# Shaping a minibinder for a TIGR01244 family phosphatase

Our target is a TIGR01244 family phosphatase from Pseudomonadota.

Target sequence: MDIRRLTATLSVAPQVQAEDMAELAALGFKTVICNRPDGEDAGQPSADAVRDAALAAGLAYHHQPVISGGVTEDDGVAFGELMSQVEKPVLAYCRTGTRCTALWAISQAESQPAQDILDTALEAGYQLEGLRPLLQRRAGR

Starting binder: SIKEEVEEIYLEYYEENKDELSEEMLKRIYEVVMEMLEKYEKAGYSDERMYKMMEENILNLFAAANRGGFENLVDILFN

A model of the two together, with the target as the first chain:
Amino acid sequence: MDIRRLTATLSVAPQVQAEDMAELAALGFKTVICNRPDGEDAGQPSADAVRDAALAAGLAYHHQPVISGGVTEDDGVAFGELMSQVEKPVLAYCRTGTRCTALWAISQAESQPAQDILDTALEAGYQLEGLRPLLQRRAGR
Amino acid sequence: SIKEEVEEIYLEYYEENKDELSEEMLKRIYEVVMEMLEKYEKAGYSDERMYKMMEENILNLFAAANRGGFENLVDILFN
Repeated sequence: MDIRRLTATLSVAPQVQAEDMAELAALGFKTVICNRPDGEDAGQPSADAVRDAALAAGLAYHHQPVISGGVTEDDGVAFGELMSQVEKPVLAYCRTGTRCTALWAISQAESQPAQDILDTALEAGYQLEGLRPLLQRRAGR
Repeated sequence: SIKEEVEEIYLEYYEENKDELSEEMLKRIYEVVMEMLEKYEKAGYSDERMYKMMEENILNLFAAANRGGFENLVDILFN
């Protein structure tokens, strides 16, 4: 597993496997969020298979899919709302972790400066510079 | 059609930006817009939802083209 810490309460990762859920629980995670729709790639485990393994390991599991090419501001807001409701710390995953990180970034745009959001993402290994105009527009709300 | 509506949004931004952006960049933006639309149609979204998503994404693609980070935004969107 390639776990990338964004904040004290949120880490992101590329696609995880059902077999990884016991390790996530042992690491202290409480919730898994999947931002990946089923059927994006051949050999991708279904959300239900990962959910079953997460629940067996004592983790909460939420499927909040966002299609590749389809991240919206509303999706980011929904991600932030889910984060406010779940037991932390959270592991969120998609194909590469980028989508999850972008959703988190959008969710933060009204509460911290865009540069701080971009710096946090970059520290975790995700360059989100292309989102700067979006983050700045949301900050002005 | 949804394609025509999306092309109208693109053309409005094209006219606003054609003096600041190269023809190569403008063509690249169009290609990305059409690729996104194809993905949305394949995913089975309603025309109304596709319009809202594309309106937002065209804005962001042109903003990134003008400010820098365009190819980074494309990578973000398709990852």

Every structure and binding effect here comes from prediction, not measurement.

## 1. Glu56Lys

We begin in the binder's third helix. Glu56 packs against target Thr72 and Glu73 and hydrogen-bonds to the Glu73 backbone, despite their like charges.

Variant Glu56Lys shows a predicted loss in affinity, so we keep the starting design. Lysine only grazes Glu73. The lost packing and hydrogen bond apparently outweigh any relief from charge repulsion.

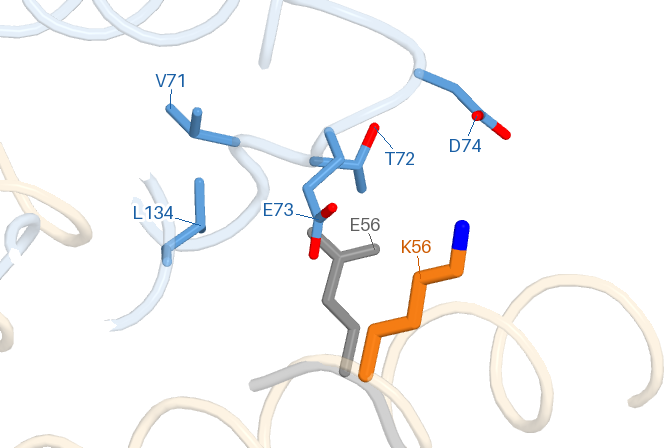
Glu56Lys near target Thr72 and Glu73, with the old side chain gray, the new one orange and target residues blue. Throughout, dashed lines are the polar contacts of just the one model drawn; some don't hold up in repeat predictions, and the text doesn't count them.

## 2. Tyr40Phe

Binder Tyr40, in helix 2, lies against target loop residues Ile67, Gly69 and Gly70 and hydrogen-bonds to the Gly69 backbone.

The model suggests that Tyr40Phe leaves affinity about where it was, and tyrosine stays. Phenylalanine keeps the packing without the hydrogen bond, so the hydroxyl seems dispensable.

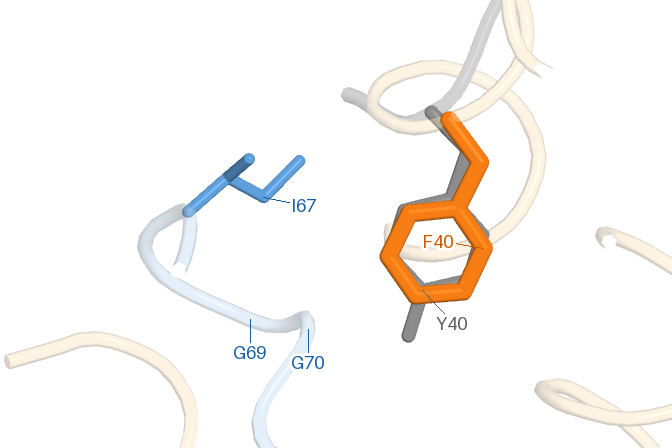
Tyr40Phe beside target Ile67, Gly69 and Gly70.

## 3. Leu73Ala

Now to helix 4, where binder Leu73 rests on target Gly130.

When Leu73Ala is applied, binding is expected to weaken sharply, so we set it aside. Alanine still touches Gly130, but other contacts shift, and binder Met53 leaves target Gly70. Leucine's bulk may help seat the surrounding interface.

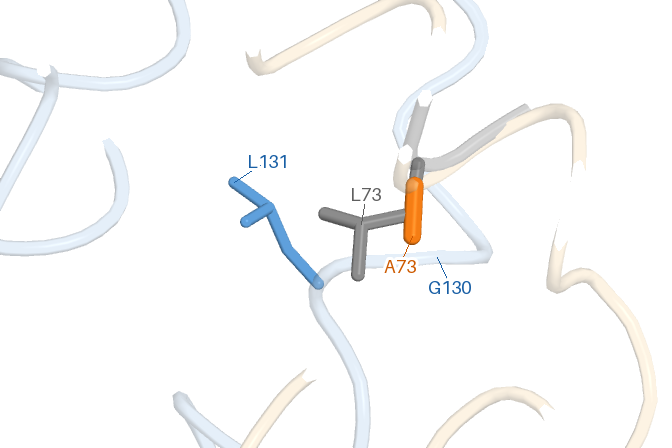
Leu73Ala beside target Gly130 and Leu131.

## 4. Leu77Ile

Further along that helix, binder Leu77 makes a backbone-to-backbone hydrogen bond with target Gly69.

Computed for Leu77Ile: essentially unaltered binding, and we keep leucine. Isoleucine preserves the bond and adds packing on Gly69. A similarly sized hydrophobic residue seems to serve just as well.

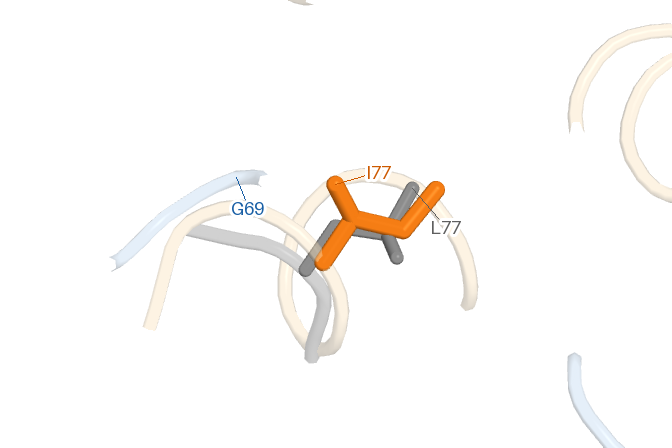
Leu77Ile beside target Gly69.

## 5. Glu56His

Back to binder Glu56, with its packing on target Thr72 and Glu73 and its bond to the Glu73 backbone.

After Glu56His, the binder is predicted to bind much more loosely, so glutamate stays. Histidine hardly reaches Glu73, and the salt bridge from binder Lys52 to target Asp74 disappears. As with lysine, the probable cost is losing glutamate's hold on the start of this target helix.

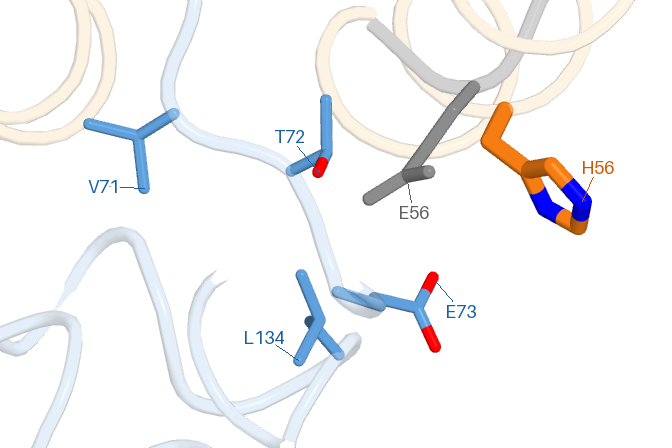
Glu56His near target Thr72 and Glu73.

## 6. Asn60Met

One turn along helix 3, binder Asn60 packs on target Leu134 and hydrogen-bonds to target Arg137.

Predicted binding after Asn60Met deteriorates greatly, and we drop the variant. Methionine still touches Leu134 but loses the hydrogen bond, and binder Leu59 also parts from Arg137. The site seems to need a polar partner for that arginine.

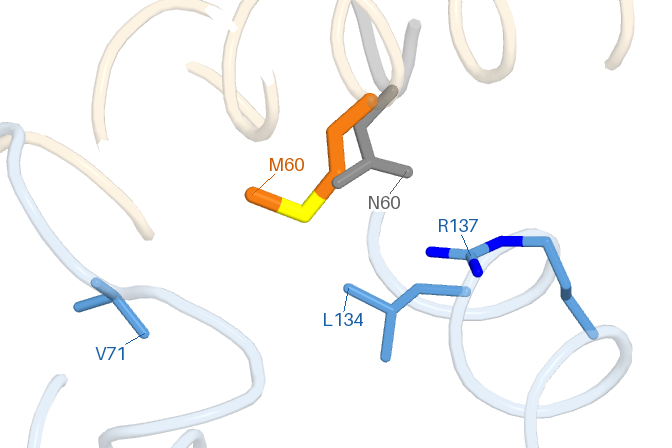
Asn60Met beside target Leu134 and Arg137.

## 7. Asn60Glu

Next we put a negative charge in place of binder Asn60, the partner of target Leu134 and Arg137.

Variant Asn60Glu shows a large predicted loss in affinity and is also dropped. Glutamate keeps the Leu134 packing and forms a salt bridge with Arg137, but it sits close to target Glu73. Repulsion, or the longer side chain, may cancel the benefit.

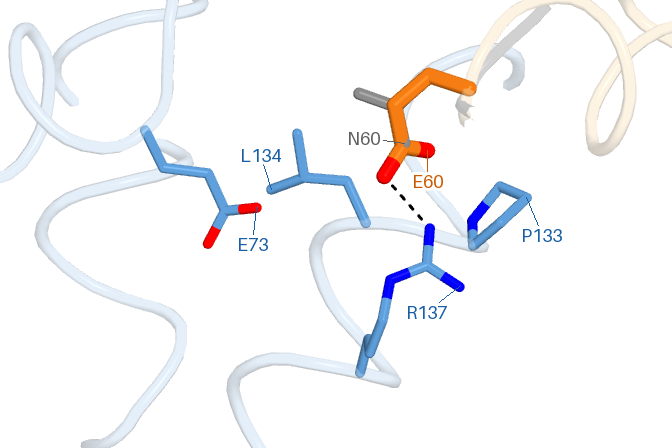
Asn60Glu with target Glu73, Leu134 and Arg137.

## 8. Leu73Gln

We return to binder Leu73, which packs on target Gly130.

The model suggests that Leu73Gln leaves affinity lower than before, so leucine stays. Glutamine scarcely meets Gly130, and the binder shifts: its Arg49 and Met53 now touch target Ile67, while its Tyr40 stops packing on target Gly69 and Gly70. Taken with alanine, this points to a need for hydrophobic bulk.

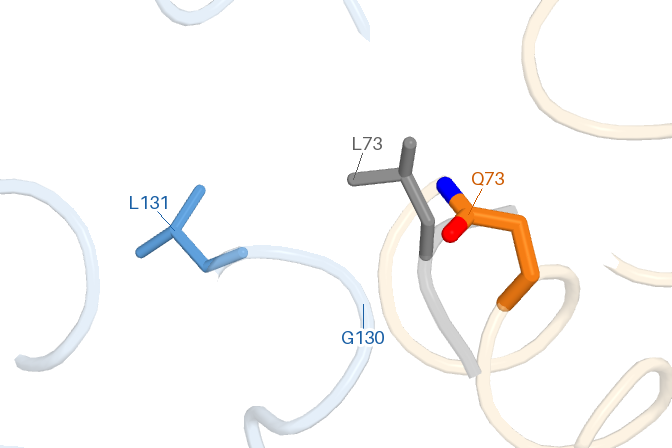
Leu73Gln beside target Gly130 and Leu131.

## 9. Tyr40His

Here again is binder Tyr40, covering target Ile67, Gly69 and Gly70 and bonding to the Gly69 backbone.

When Tyr40His is applied, binding is expected to persist roughly unchanged, and the starting design remains the best so far. Histidine keeps the hydrogen bond and the Ile67 contact but gives up packing on the glycines. Binder Asn57 also gains a bond to the target's Val71 backbone. Perhaps a ring against Ile67, common to all three residues, is what matters.

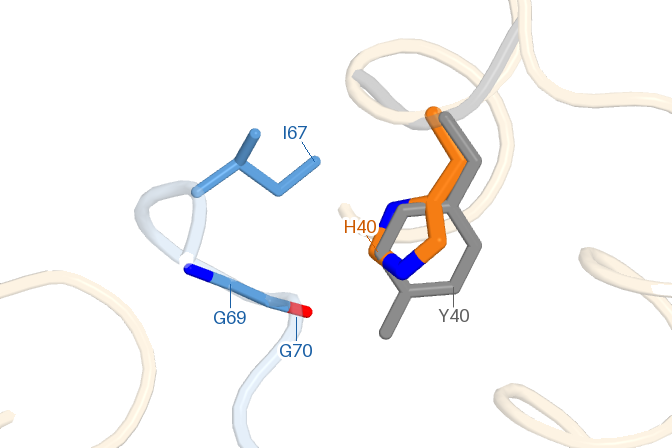
Tyr40His beside target Ile67, Gly69 and Gly70.

## 10. Leu77Ser

Binder Leu77, remember, bonds through its backbone to target Gly69.

Computed for Leu77Ser: far weaker binding, so we discard it. No reliable bound arrangement emerges, leaving us no contacts to interpret. Since isoleucine is tolerated, a hydrophobic side chain may be needed to hold this backbone in place.

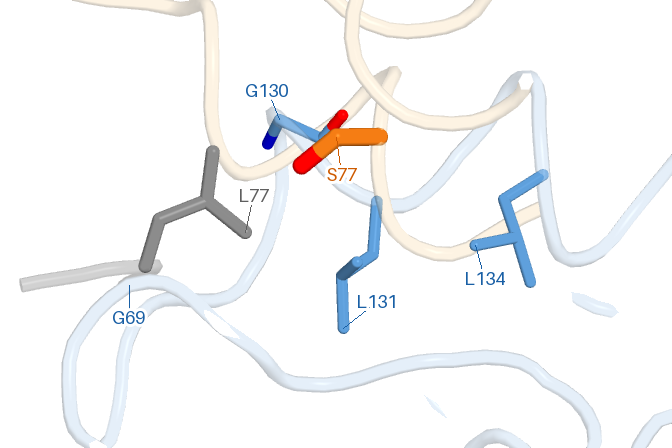
Leu77Ser laid onto the earlier design's pose, near target Gly69, Gly130, Leu131 and Leu134.

## 11. Asn60Ile

Now a branched side chain replaces binder Asn60, which touches target Leu134 and bonds to Arg137.

After Asn60Ile, the binder is expected to bind far more loosely, and asparagine stays. Like methionine, isoleucine retains Leu134 but offers Arg137 no hydrogen bond, which probably contributes to the loss.

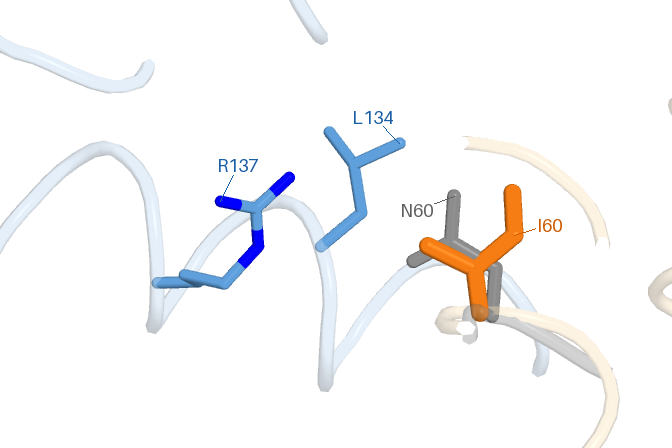
Asn60Ile beside target Leu134 and Arg137.

## 12. Lys39Arg

In helix 2, binder Lys39 only brushes target Ser68.

Predicted binding after Lys39Arg improves, and this becomes the best design so far. Arginine hydrogen-bonds to Ser68, and binder Asn72 gains packing on target Gly130. The charge is unchanged, so the benefit probably comes from the guanidinium group's reach and bonding geometry.

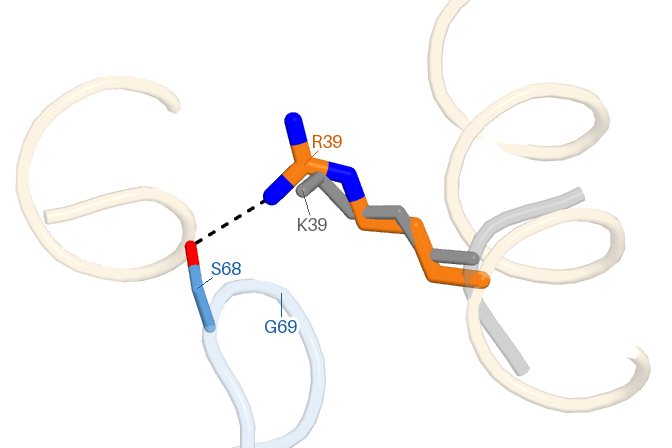
Lys39Arg beside target Ser68 and Gly69.

## 13. Ile76Thr

With Arg39 in place, we turn to binder Ile76 in helix 4, packed against target Thr98, Leu128 and Leu131.

Variant Ile76Thr shows no real change in predicted affinity, so we keep isoleucine. Threonine meets the same residues, perhaps because it has a similar branched shape. Binder Asn79 loses its hydrogen bond to target Thr96, while binder Asn72 and Leu77 gain packing.

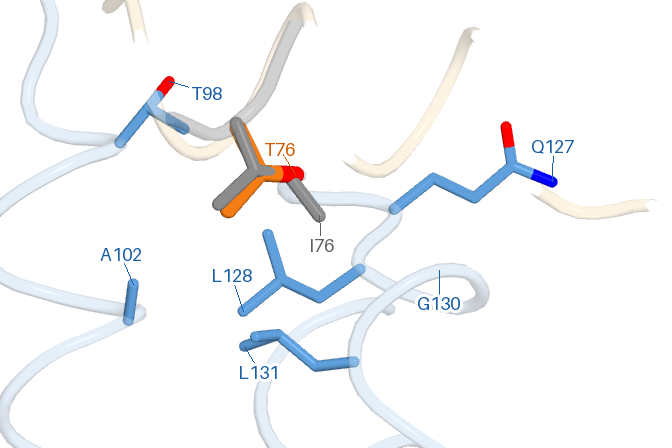
Ile76Thr beside target Thr98, Leu128 and Leu131.

## 14. Asn79Leu

At the binder's C-terminus, Asn79 hydrogen-bonds to target Arg95 and Thr96, packs on Thr96 and Thr98, and bonds through its backbone to Arg99.

The model suggests that Asn79Leu leaves affinity much lower than before, and we discard it. Only the Thr98 packing survives. Leucine is similar in size but has no amide, so the polar network as a whole seems to anchor this end.

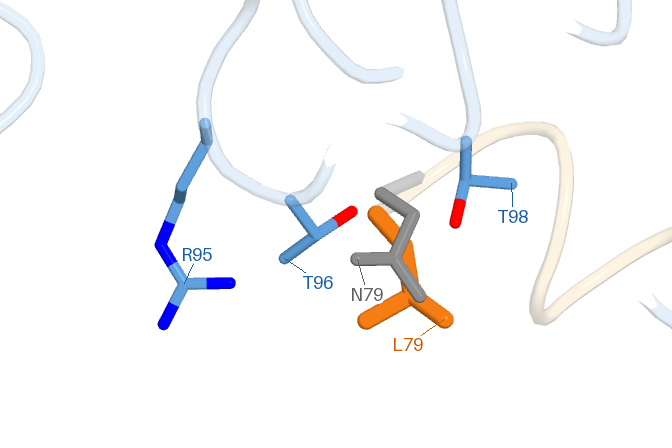
Asn79Leu beside target Arg95, Thr96 and Thr98.

## 15. Gly69Lys

The binder's own Gly69, in helix 4, makes only glancing contact with target Gly130.

When Gly69Lys is applied, binding is expected to strengthen, and we carry it forward with Arg39. Lysine packs on target Glu129, and binder Arg67 forms a salt bridge with that glutamate while losing a bond to target Gln136. Binder Leu77 also gains packing on target Val71. Positive charge near Glu129 plausibly helps, and replacing glycine may steady the helix.

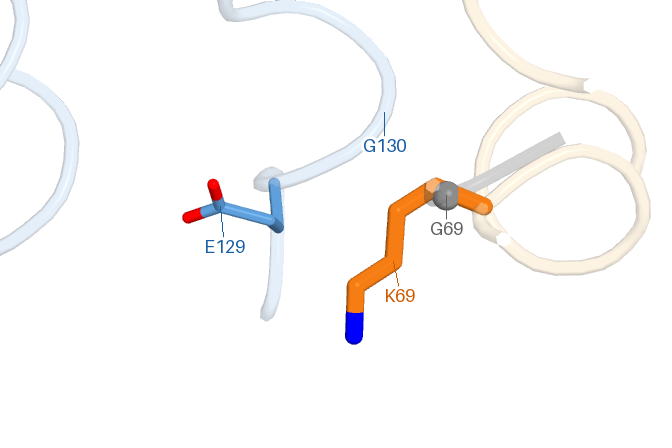
Binder Gly69Lys beside target Glu129 and Gly130.

## 16. Phe78Leu

Near the end of helix 4, binder Phe78 packs on target Gly69 and bonds through its backbone to target Ser68.

Computed for Phe78Leu: weaker binding than the best design so far, so phenylalanine stays. The backbone bond holds, but the Gly69 packing goes, as does binder Arg67's salt bridge with target Glu129. A flat ring probably covers the exposed glycine better than leucine can.

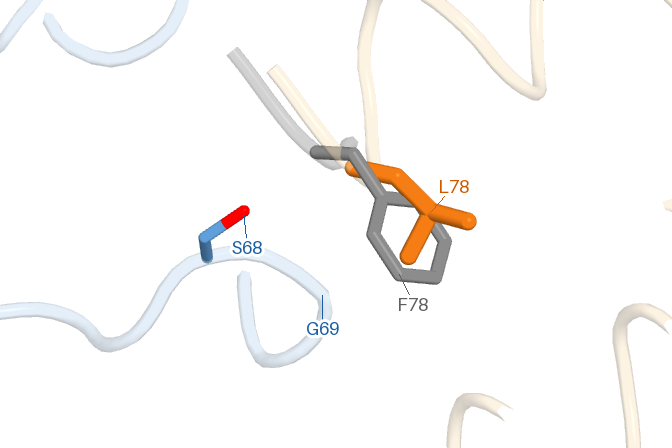
Phe78Leu beside target Ser68 and Gly69.

## 17. Asn60Leu

Binder Asn60 still packs on target Leu134 and hydrogen-bonds to Arg137.

After Asn60Leu, the binder is predicted to bind more loosely, and we keep asparagine. Leucine holds on to Leu134, but the hydrogen bond goes, along with binder Leu59's packing on Arg137. Even a close match in size seems unable to replace the amide.

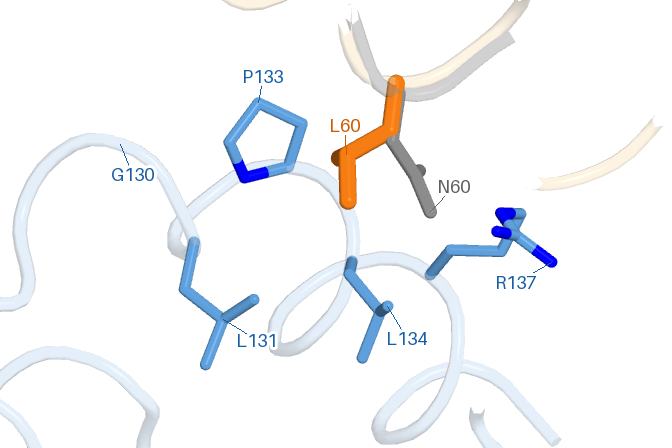
Asn60Leu beside target Leu134 and Arg137.

## What this target wants

The best design overall carries Lys39Arg and Gly69Lys. It is predicted, with a confidently modelled interface, to bind far better than the starting design.

Final binder: SIKEEVEEIYLEYYEENKDELSEEMLKRIYEVVMEMLERYEKAGYSDERMYKMMEENILNLFAAANRGKFENLVDILFN

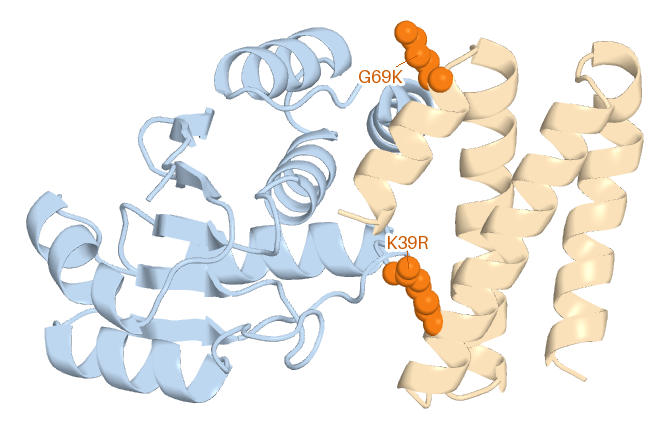
The final complex, with the target pale blue, the binder pale orange and the side chains that differ from the start as orange spheres.

Along the target loop from Ile67 to Gly70, the predictions favor arginine at binder position 39 to reach Ser68, and aromatic rings at binder positions 40 and 78. Tyrosine, phenylalanine and histidine all serve at 40.

In binder helix 4, they favor hydrophobic bulk: leucine at 73, and leucine or isoleucine at 77, with position 76 accepting isoleucine or threonine. Beside target Glu129, they favor lysine at binder position 69, accompanied by binder Arg67.

The polar anchors appear especially particular. The predictions favor binder Glu56 against the backbone of target Glu73, binder Asn60 facing target Arg137, and binder Asn79 beside target Arg95, Thr96 and Arg99. They argue against shrinking binder residues 73 and 77 or making them polar, against trading those asparagines for hydrophobic residues, and against choosing a side chain by the nearest charge alone, as lysine at binder position 56 and glutamate at 60 illustrate.